# Substitutions in a minibinder against a phage immunity repressor

The target is a phage immunity repressor protein from Enterobacterales, possibly a single domain of it.

Target sequence: MAGLQHTQTHPKYQYRFMALDRADRQAKPCKIIVEATSEYEARKVLAAHYILSLAAVLPVQEVRHA

Starting binder sequence: MSLIEIFEEKDSIEQMGGHAFLKPYYQRLFKYYEKGDLEKLRKQYIKIKKVIRRKTKSKKLRKRLLRLTYLKYEMYKMMIKMNQ

Modelled complex:
Amino acid sequence: MAGLQHTQTHPKYQYRFMALDRADRQAKPCKIIVEATSEYEARKVLAAHYILSLAAVLPVQEVRHA
Amino acid sequence: MSLIEIFEEKDSIEQMGGHAFLKPYYQRLFKYYEKGDLEKLRKQYIKIKKVIRRKTKSKKLRKRLLRLTYLKYEMYKMMIKMNQ
């Protein structure tokens, strides 16, 4: 029986955006970092409040501690 | 163009996709922005344009990616100058 796998590891990436606040046209753009499984999911978290420019995408290692 | 207009158009183009192969090049562009290095920023921008022209065969995609690259470069350039 091969159906015993009940957990699913989704690769995560660190998405770094330059972000401009939609409510404050005079605000300086800021850097925002989000961990997500895709660019779409990362943008979904932020898009209501910010206009976004993708700056960098880095893989996130699942076991990062010693 | 104003900074908000740049952000809006750039965001729209990025959501269309097709730029994944440019990821390391855009990350280097961002690195030079973080360092405030206008000359390396300009040189990297020129390099990215050459890569796009060489590696994209679709006229629509090439045009879109060149526009995206221009908008990213202008955004970073304006932001560096705002902080000087």

All structures and binding outcomes here are predicted by computation, and none is measured.

## Gln27 to Arg

Q: With the starting binder as the template, what does Gln27 to Arg do in helix 2?

A: Computed binding goes down sharply. Gln27 rests against target Ala56 and hydrogen-bonds to the Val57 backbone. The candidate cannot be placed reliably on the target, perhaps because a long, charged side chain fits poorly here.

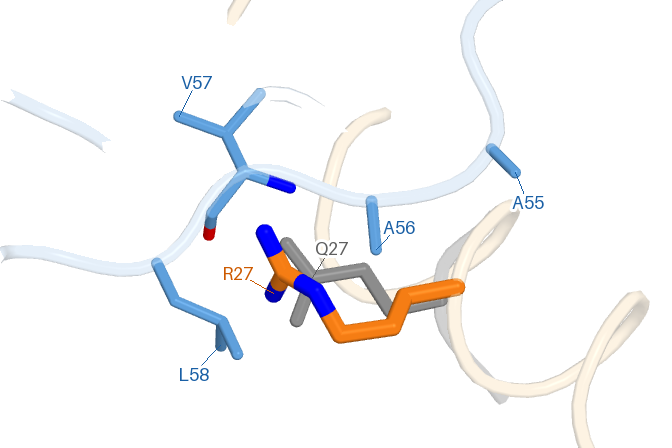
Gln27 to Arg, overlaid on the template's pose, with the old side chain gray, the new one orange, and target Ala56 and Val57 blue. Each close-up shows one of several predicted models, with close polar atoms joined by dashes; only those that persist from model to model count as bonds in the text.

## Asp11 to Leu

Q: How does Asp11 to Leu fare in helix 1?

A: The candidate is a poorer predicted binder. Asp11 forms a salt bridge with target Arg43 and touches Ile51. The new pose is uncertain, but leucine cannot pair with a charge, which may explain the loss.

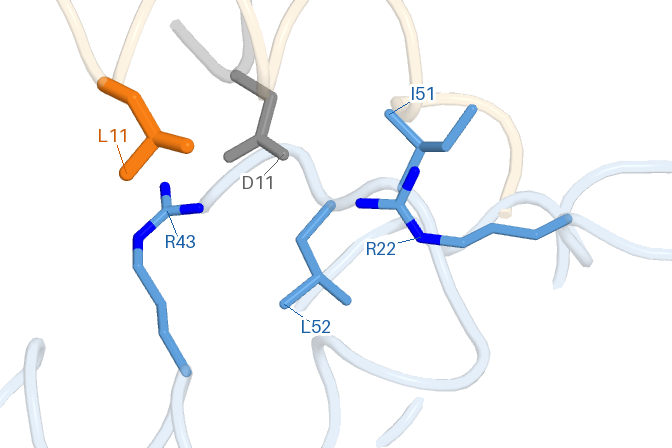
Asp11 to Leu, overlaid on the template's pose, with target Arg43 and Ile51.

## Lys10 to Glu

Q: What follows from the charge reversal Lys10 to Glu in helix 1?

A: It is predicted to destabilize the complex. Lys10 lies against target Ser53 and hydrogen-bonds to it. An acid may be unwelcome here, though there is no dependable pose to show why.

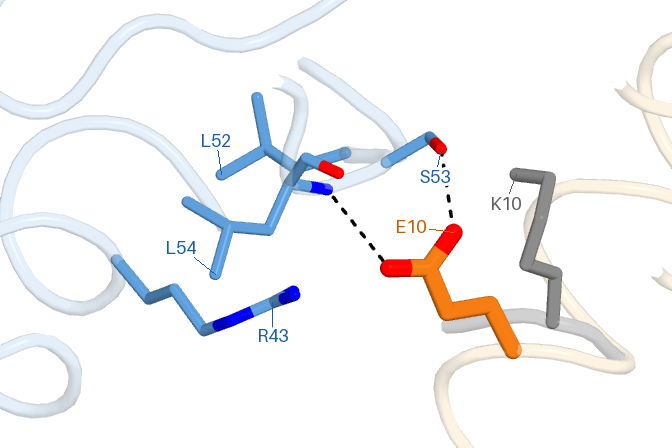
Lys10 to Glu, with target Arg43 and Ser53.

## Met79 to Arg

Q: What does Met79 to Arg do in helix 4?

A: Computed binding goes down. Met79 contacts target Met18 and Pro29, a nonpolar patch that probably suits a charge poorly. The arginine's own placement is uncertain.

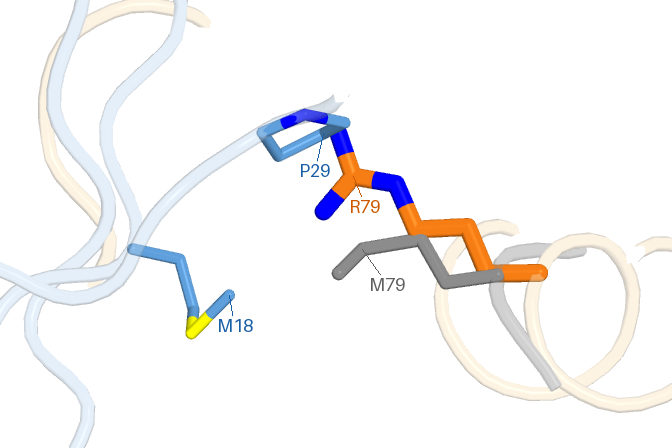
Met79 to Arg, overlaid on the template's pose, with target Met18 and Pro29.

## Lys23 to Met

Q: How does Lys23 to Met fare in helix 2?

A: The candidate is a far better predicted binder and becomes the template. Lysine touches only target Val57, whereas methionine sits against Leu54, Ala56 and Val57. A flexible, uncharged side chain likely covers this hydrophobic strand surface without the cost of burying a charge. Elsewhere, new hydrogen bonds join binder Asp11 to the target's Leu52 backbone and binder His19 to target Glu39.

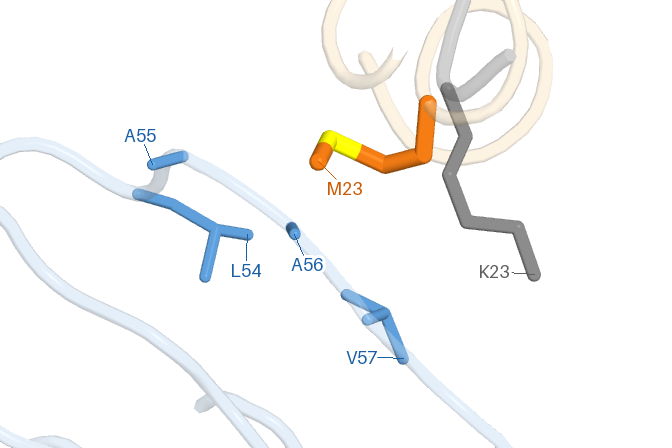
Lys23 to Met, with target Leu54, Ala56 and Val57.

## Ile4 to Tyr

Q: With Met23 in place, what does Ile4 to Tyr do in helix 1?

A: Computed binding holds about level, and the template keeps Ile4. Tyrosine retains the contacts with target Leu20 and Arg25, reaches Ile51 and hydrogen-bonds to the Arg22 backbone. Binder Glu8 loses its own contact with target Ile51, possibly offsetting these gains.

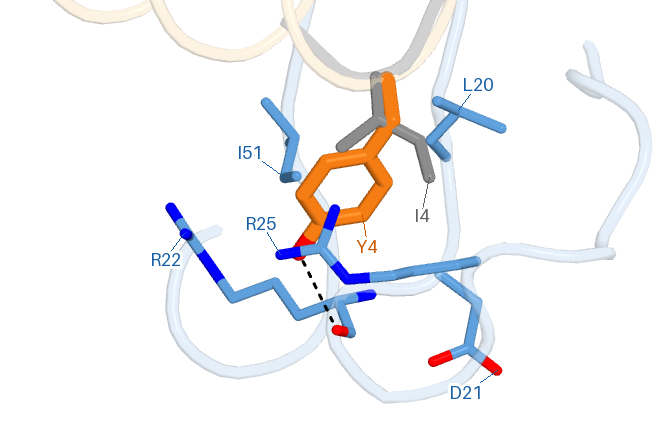
Ile4 to Tyr, with target Leu20, Arg22, Arg25 and Ile51.

## Tyr76 to Phe

Q: What happens when Tyr76 to Phe removes a hydroxyl from helix 4?

A: The substitution is predicted to destabilize the complex greatly. Tyrosine only grazes target Met18 and Ala55, and phenylalanine grazes Met18 alone. Such faint contacts do not explain the drop.

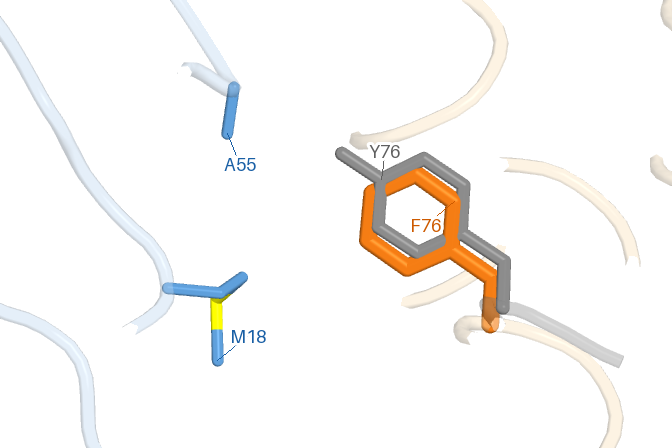
Tyr76 to Phe, with target Met18 and Ala55.

## Tyr26 to Asp

Q: What is the effect of Tyr26 to Asp in helix 2?

A: The candidate is a much poorer predicted binder. Both residues merely brush target Ala55, so the interface offers no explanation. The ring may support the binder's own fold, and aspartate is generally a weak helix former.

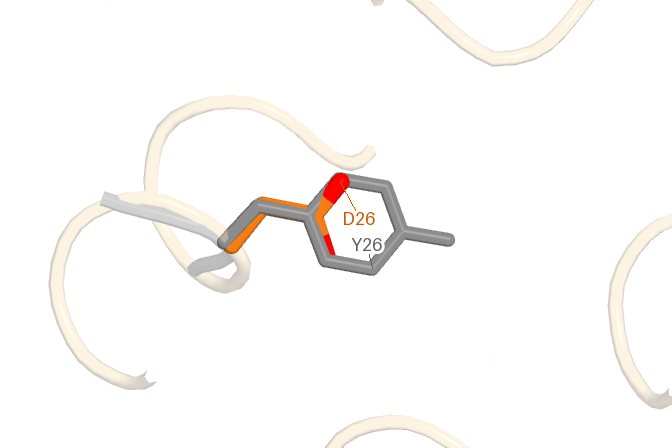
Tyr26 to Asp, with no target residue near enough to draw.

## Gln27 to Ile

Q: How does Gln27 to Ile in helix 2 compare with the template?

A: Computed binding goes down. Isoleucine still meets target Ala56 but loses the hydrogen bond to the Val57 backbone. The lost bond need not be the cause, since a branched side chain may simply sit awkwardly against this strand.

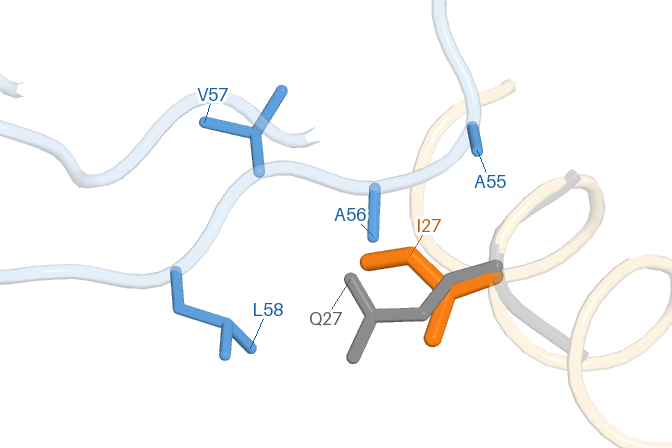
Gln27 to Ile, with target Ala56 and Val57.

## Glu14 to His

Q: What does Glu14 to His do in helix 1?

A: Predicted stability is about the same, and the template stands. Glu14 pairs with target Arg43, touches Ser53 and Leu54, and hydrogen-bonds to the Leu54 backbone, but lies near the like-charged Glu39. Histidine bonds to Glu39 instead and still touches Leu54, so one polar interaction may compensate for others.

Elsewhere, binder Met82 gains contact with target Lys28, binder Lys10 leaves target Ser53, and binder Asp11 loses target Arg22 and Ile51.

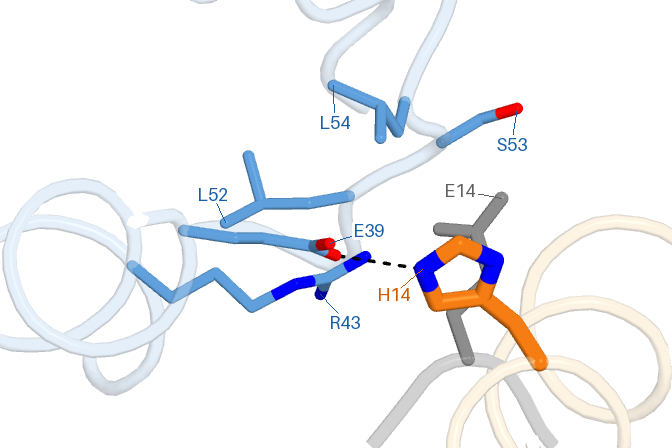
Glu14 to His, with target Glu39, Arg43 and Leu54.

## Asp11 to Tyr

Q: What comes of Asp11 to Tyr in helix 1?

A: Computed binding falls steeply. In this template, Asp11 forms salt bridges with target Arg22 and Arg43, touches Ile51 and Leu52, and hydrogen-bonds to the Leu52 backbone. Tyrosine keeps only the Ile51 contact, while binder Glu8 loses that same partner. Together with the leucine result, this suggests that the site needs a small acid.

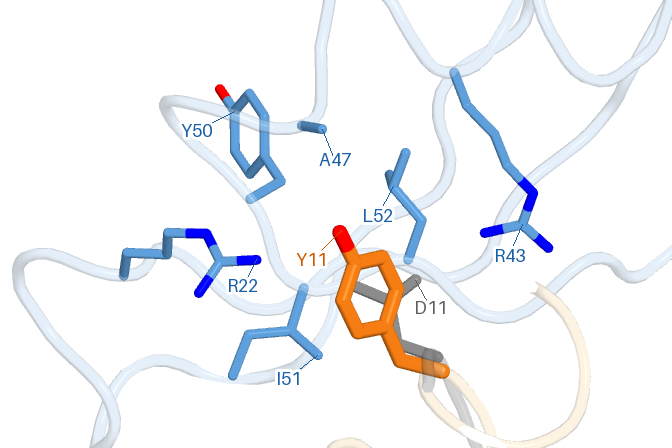
Asp11 to Tyr, with target Arg22, Arg43, Ile51 and Leu52.

## Glu34 to Asp

Q: What happens when Glu34 to Asp shortens an acid in helix 2?

A: The candidate is a comparable predicted binder and is not carried forward. Either acid forms the salt bridge with target Lys31, whose flexibility probably absorbs the difference in reach.

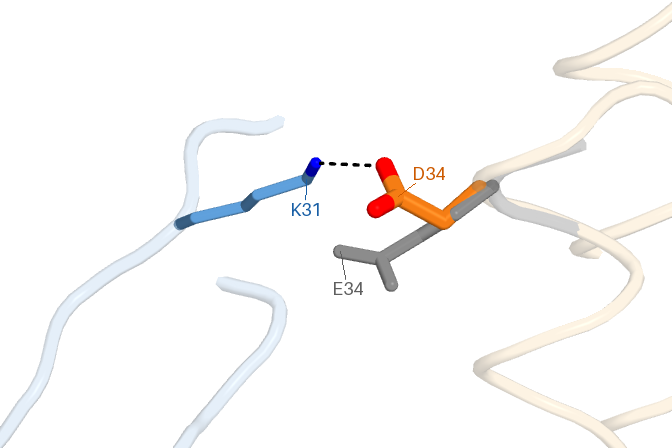
Glu34 to Asp, with target Lys31.

## Glu8 to Lys

Q: What follows from the charge reversal Glu8 to Lys in helix 1?

A: Computed binding hardly moves, and Glu8 stays. Both side chains lean on target Ile51, a contact that seems indifferent to the sign of the charge.

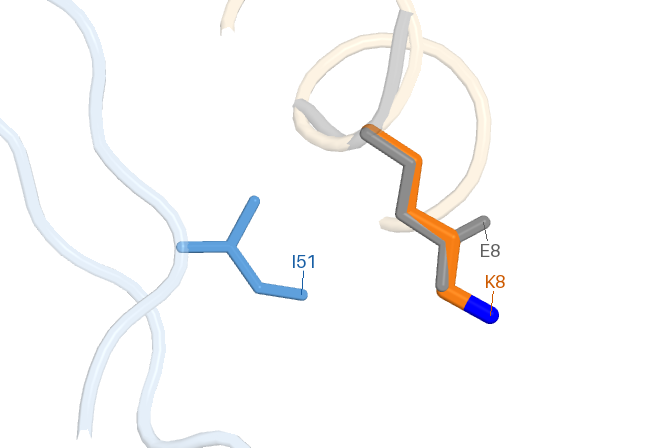
Glu8 to Lys, with target Ile51.

## His19 to Lys

Q: How does His19 to Lys fare in the loop after helix 1?

A: Predicted stability is essentially unchanged, so His19 remains. The hydrogen bond to target Glu39 becomes a salt bridge, and binder Gln15 meets target Arg43. In what may be an even trade, binder Met23 and Phe30 lose contact with target Val57 and Lys31, respectively.

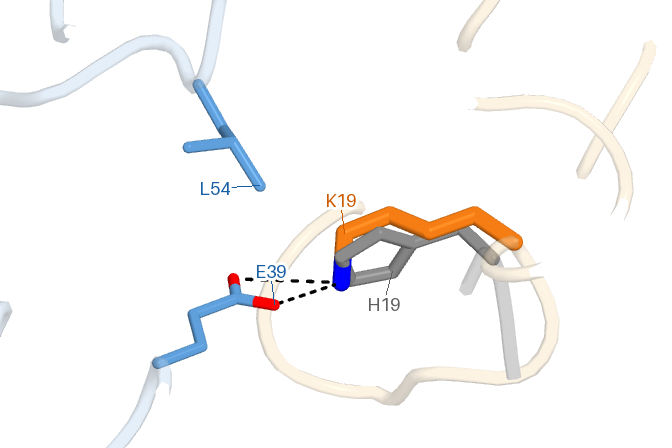
His19 to Lys, with target Glu39 and Leu54.

## Lys10 to Ile

Q: What is the effect of Lys10 to Ile in helix 1?

A: It is predicted to stabilize the complex, and Ile10 joins Met23 in the template. In the preceding template, Lys10 touches target Ser53 without a hydrogen bond, and isoleucine does the same. The contacts leave the gain unexplained, although a compact nonpolar side chain may be easier to bury here than either charge.

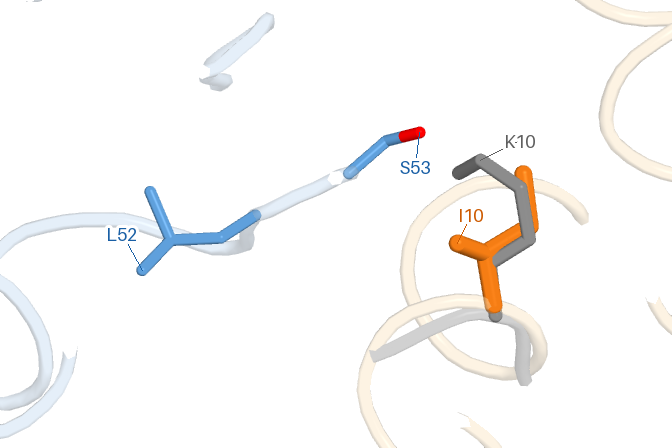
Lys10 to Ile, with target Leu52 and Ser53.

## Gln27 to Gly

Q: What happens when Gln27 to Gly removes a side chain from helix 2?

A: Computed binding stays about the same, and the template keeps Gln27. Glycine only skims target Ala55 and Ala56 and makes no bond to Val57. That bond therefore looks dispensable, and arginine and isoleucine more likely suffer from their shape or charge.

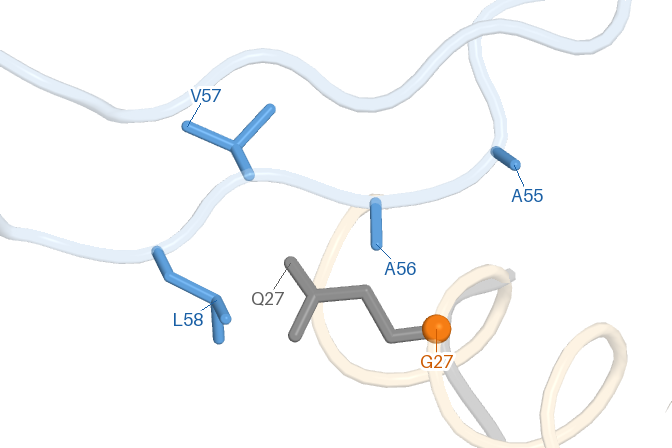
Gln27 to Gly, with target Ala55, Ala56 and Val57.

## Tyr26 to Phe

Q: How does Tyr26 to Phe in helix 2 compare with the template?

A: The candidate is a similar predicted binder and is not adopted. Both rings make only glancing contact with target Ala55. Set beside the aspartate result, this suggests that the ring matters more than its hydroxyl.

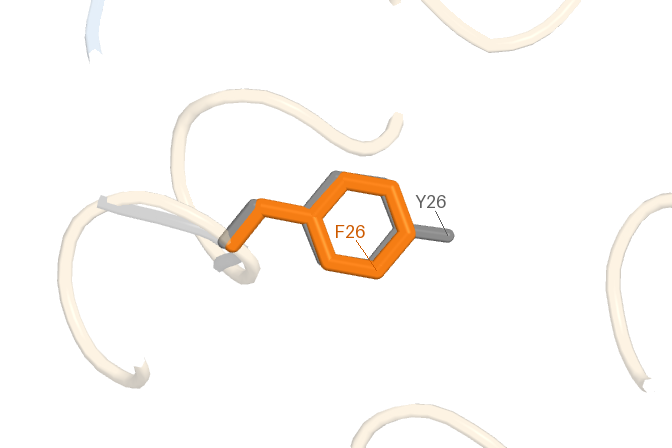
Tyr26 to Phe, with no target residue near enough to draw.

## Phe7 to Tyr

Q: What does Phe7 to Tyr do in helix 1?

A: Predicted stability changes little, and Phe7 stays. Either ring nestles among target Met18, Ala19, Leu20, Pro29 and Ile51. This hydrophobic patch apparently accommodates the hydroxyl without benefiting from it.

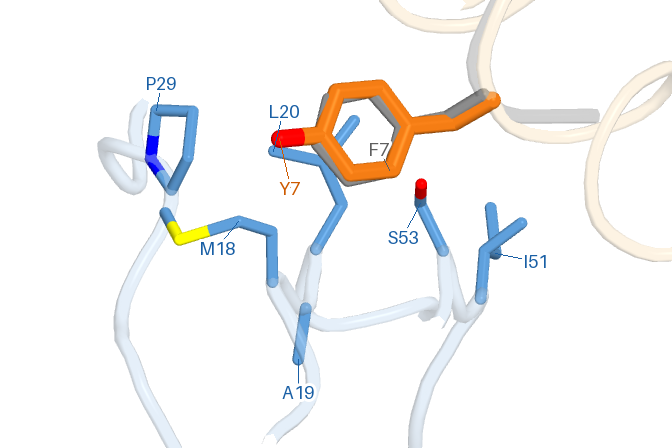
Phe7 to Tyr, with target Met18, Ala19, Leu20, Pro29 and Ile51.

## Glu14 to Ile

Q: What comes of Glu14 to Ile in helix 1?

A: The candidate is a far poorer predicted binder. Isoleucine scarcely reaches target Glu39 and Arg43, giving up the Arg43 salt bridge and the Leu54 backbone bond. Binder Asp11 also loses its hold on target Leu52, and binder His19 its bond to target Glu39. Since histidine is tolerated, the position seems to need hydrogen bonding more than negative charge.

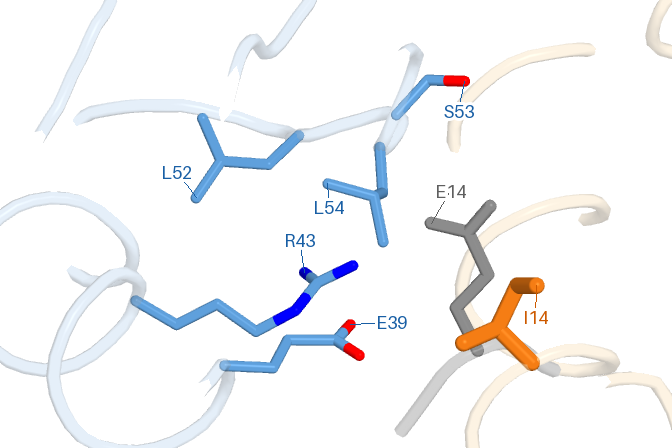
Glu14 to Ile, with target Glu39, Arg43 and Leu54.

## The final design: Lys10 to Ile and Lys23 to Met

The best design carries these two substitutions and is a far better predicted binder than the start, with a confidently modelled interface.

Final sequence: MSLIEIFEEIDSIEQMGGHAFLMPYYQRLFKYYEKGDLEKLRKQYIKIKKVIRRKTKSKKLRKRLLRLTYLKYEMYKMMIKMNQ

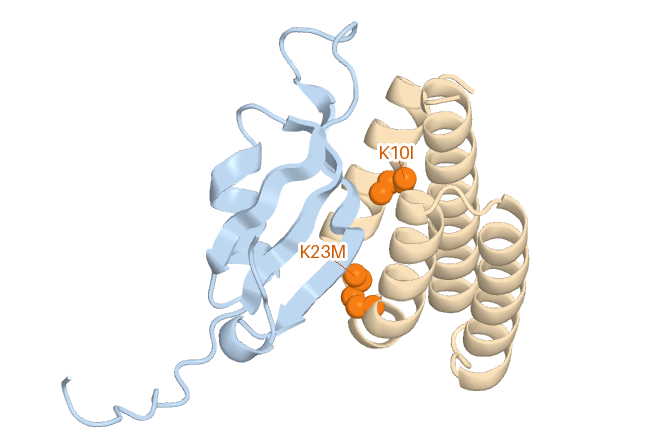
The whole final complex, with the target pale blue, the binder pale orange, and binder Ile10 and Met23 as orange spheres.

## What this target wants from a binder

The predictions favor nonpolar side chains along the target's strands: binder Met23 over target Leu54, Ala56 and Val57, and binder Ile10 against target Ser53. An aromatic ring at binder position 7 and methionine at 79 cover the patch around target Met18 and Pro29.

They also favor polar anchors, with binder Asp11 pairing with target Arg22 and Arg43, and a hydrogen-bonding glutamate or histidine at binder position 14. Binder positions 4, 8, 19 and 34 each tolerate the one alternative tried.

On the binder, the predictions argue against hydrophobic replacements at 11 or 14, glutamate at 10, lysine at 23, arginine at 79, and arginine or isoleucine at 27. They also favor keeping Tyr76 and an aromatic ring at 26, although neither makes much contact with the target.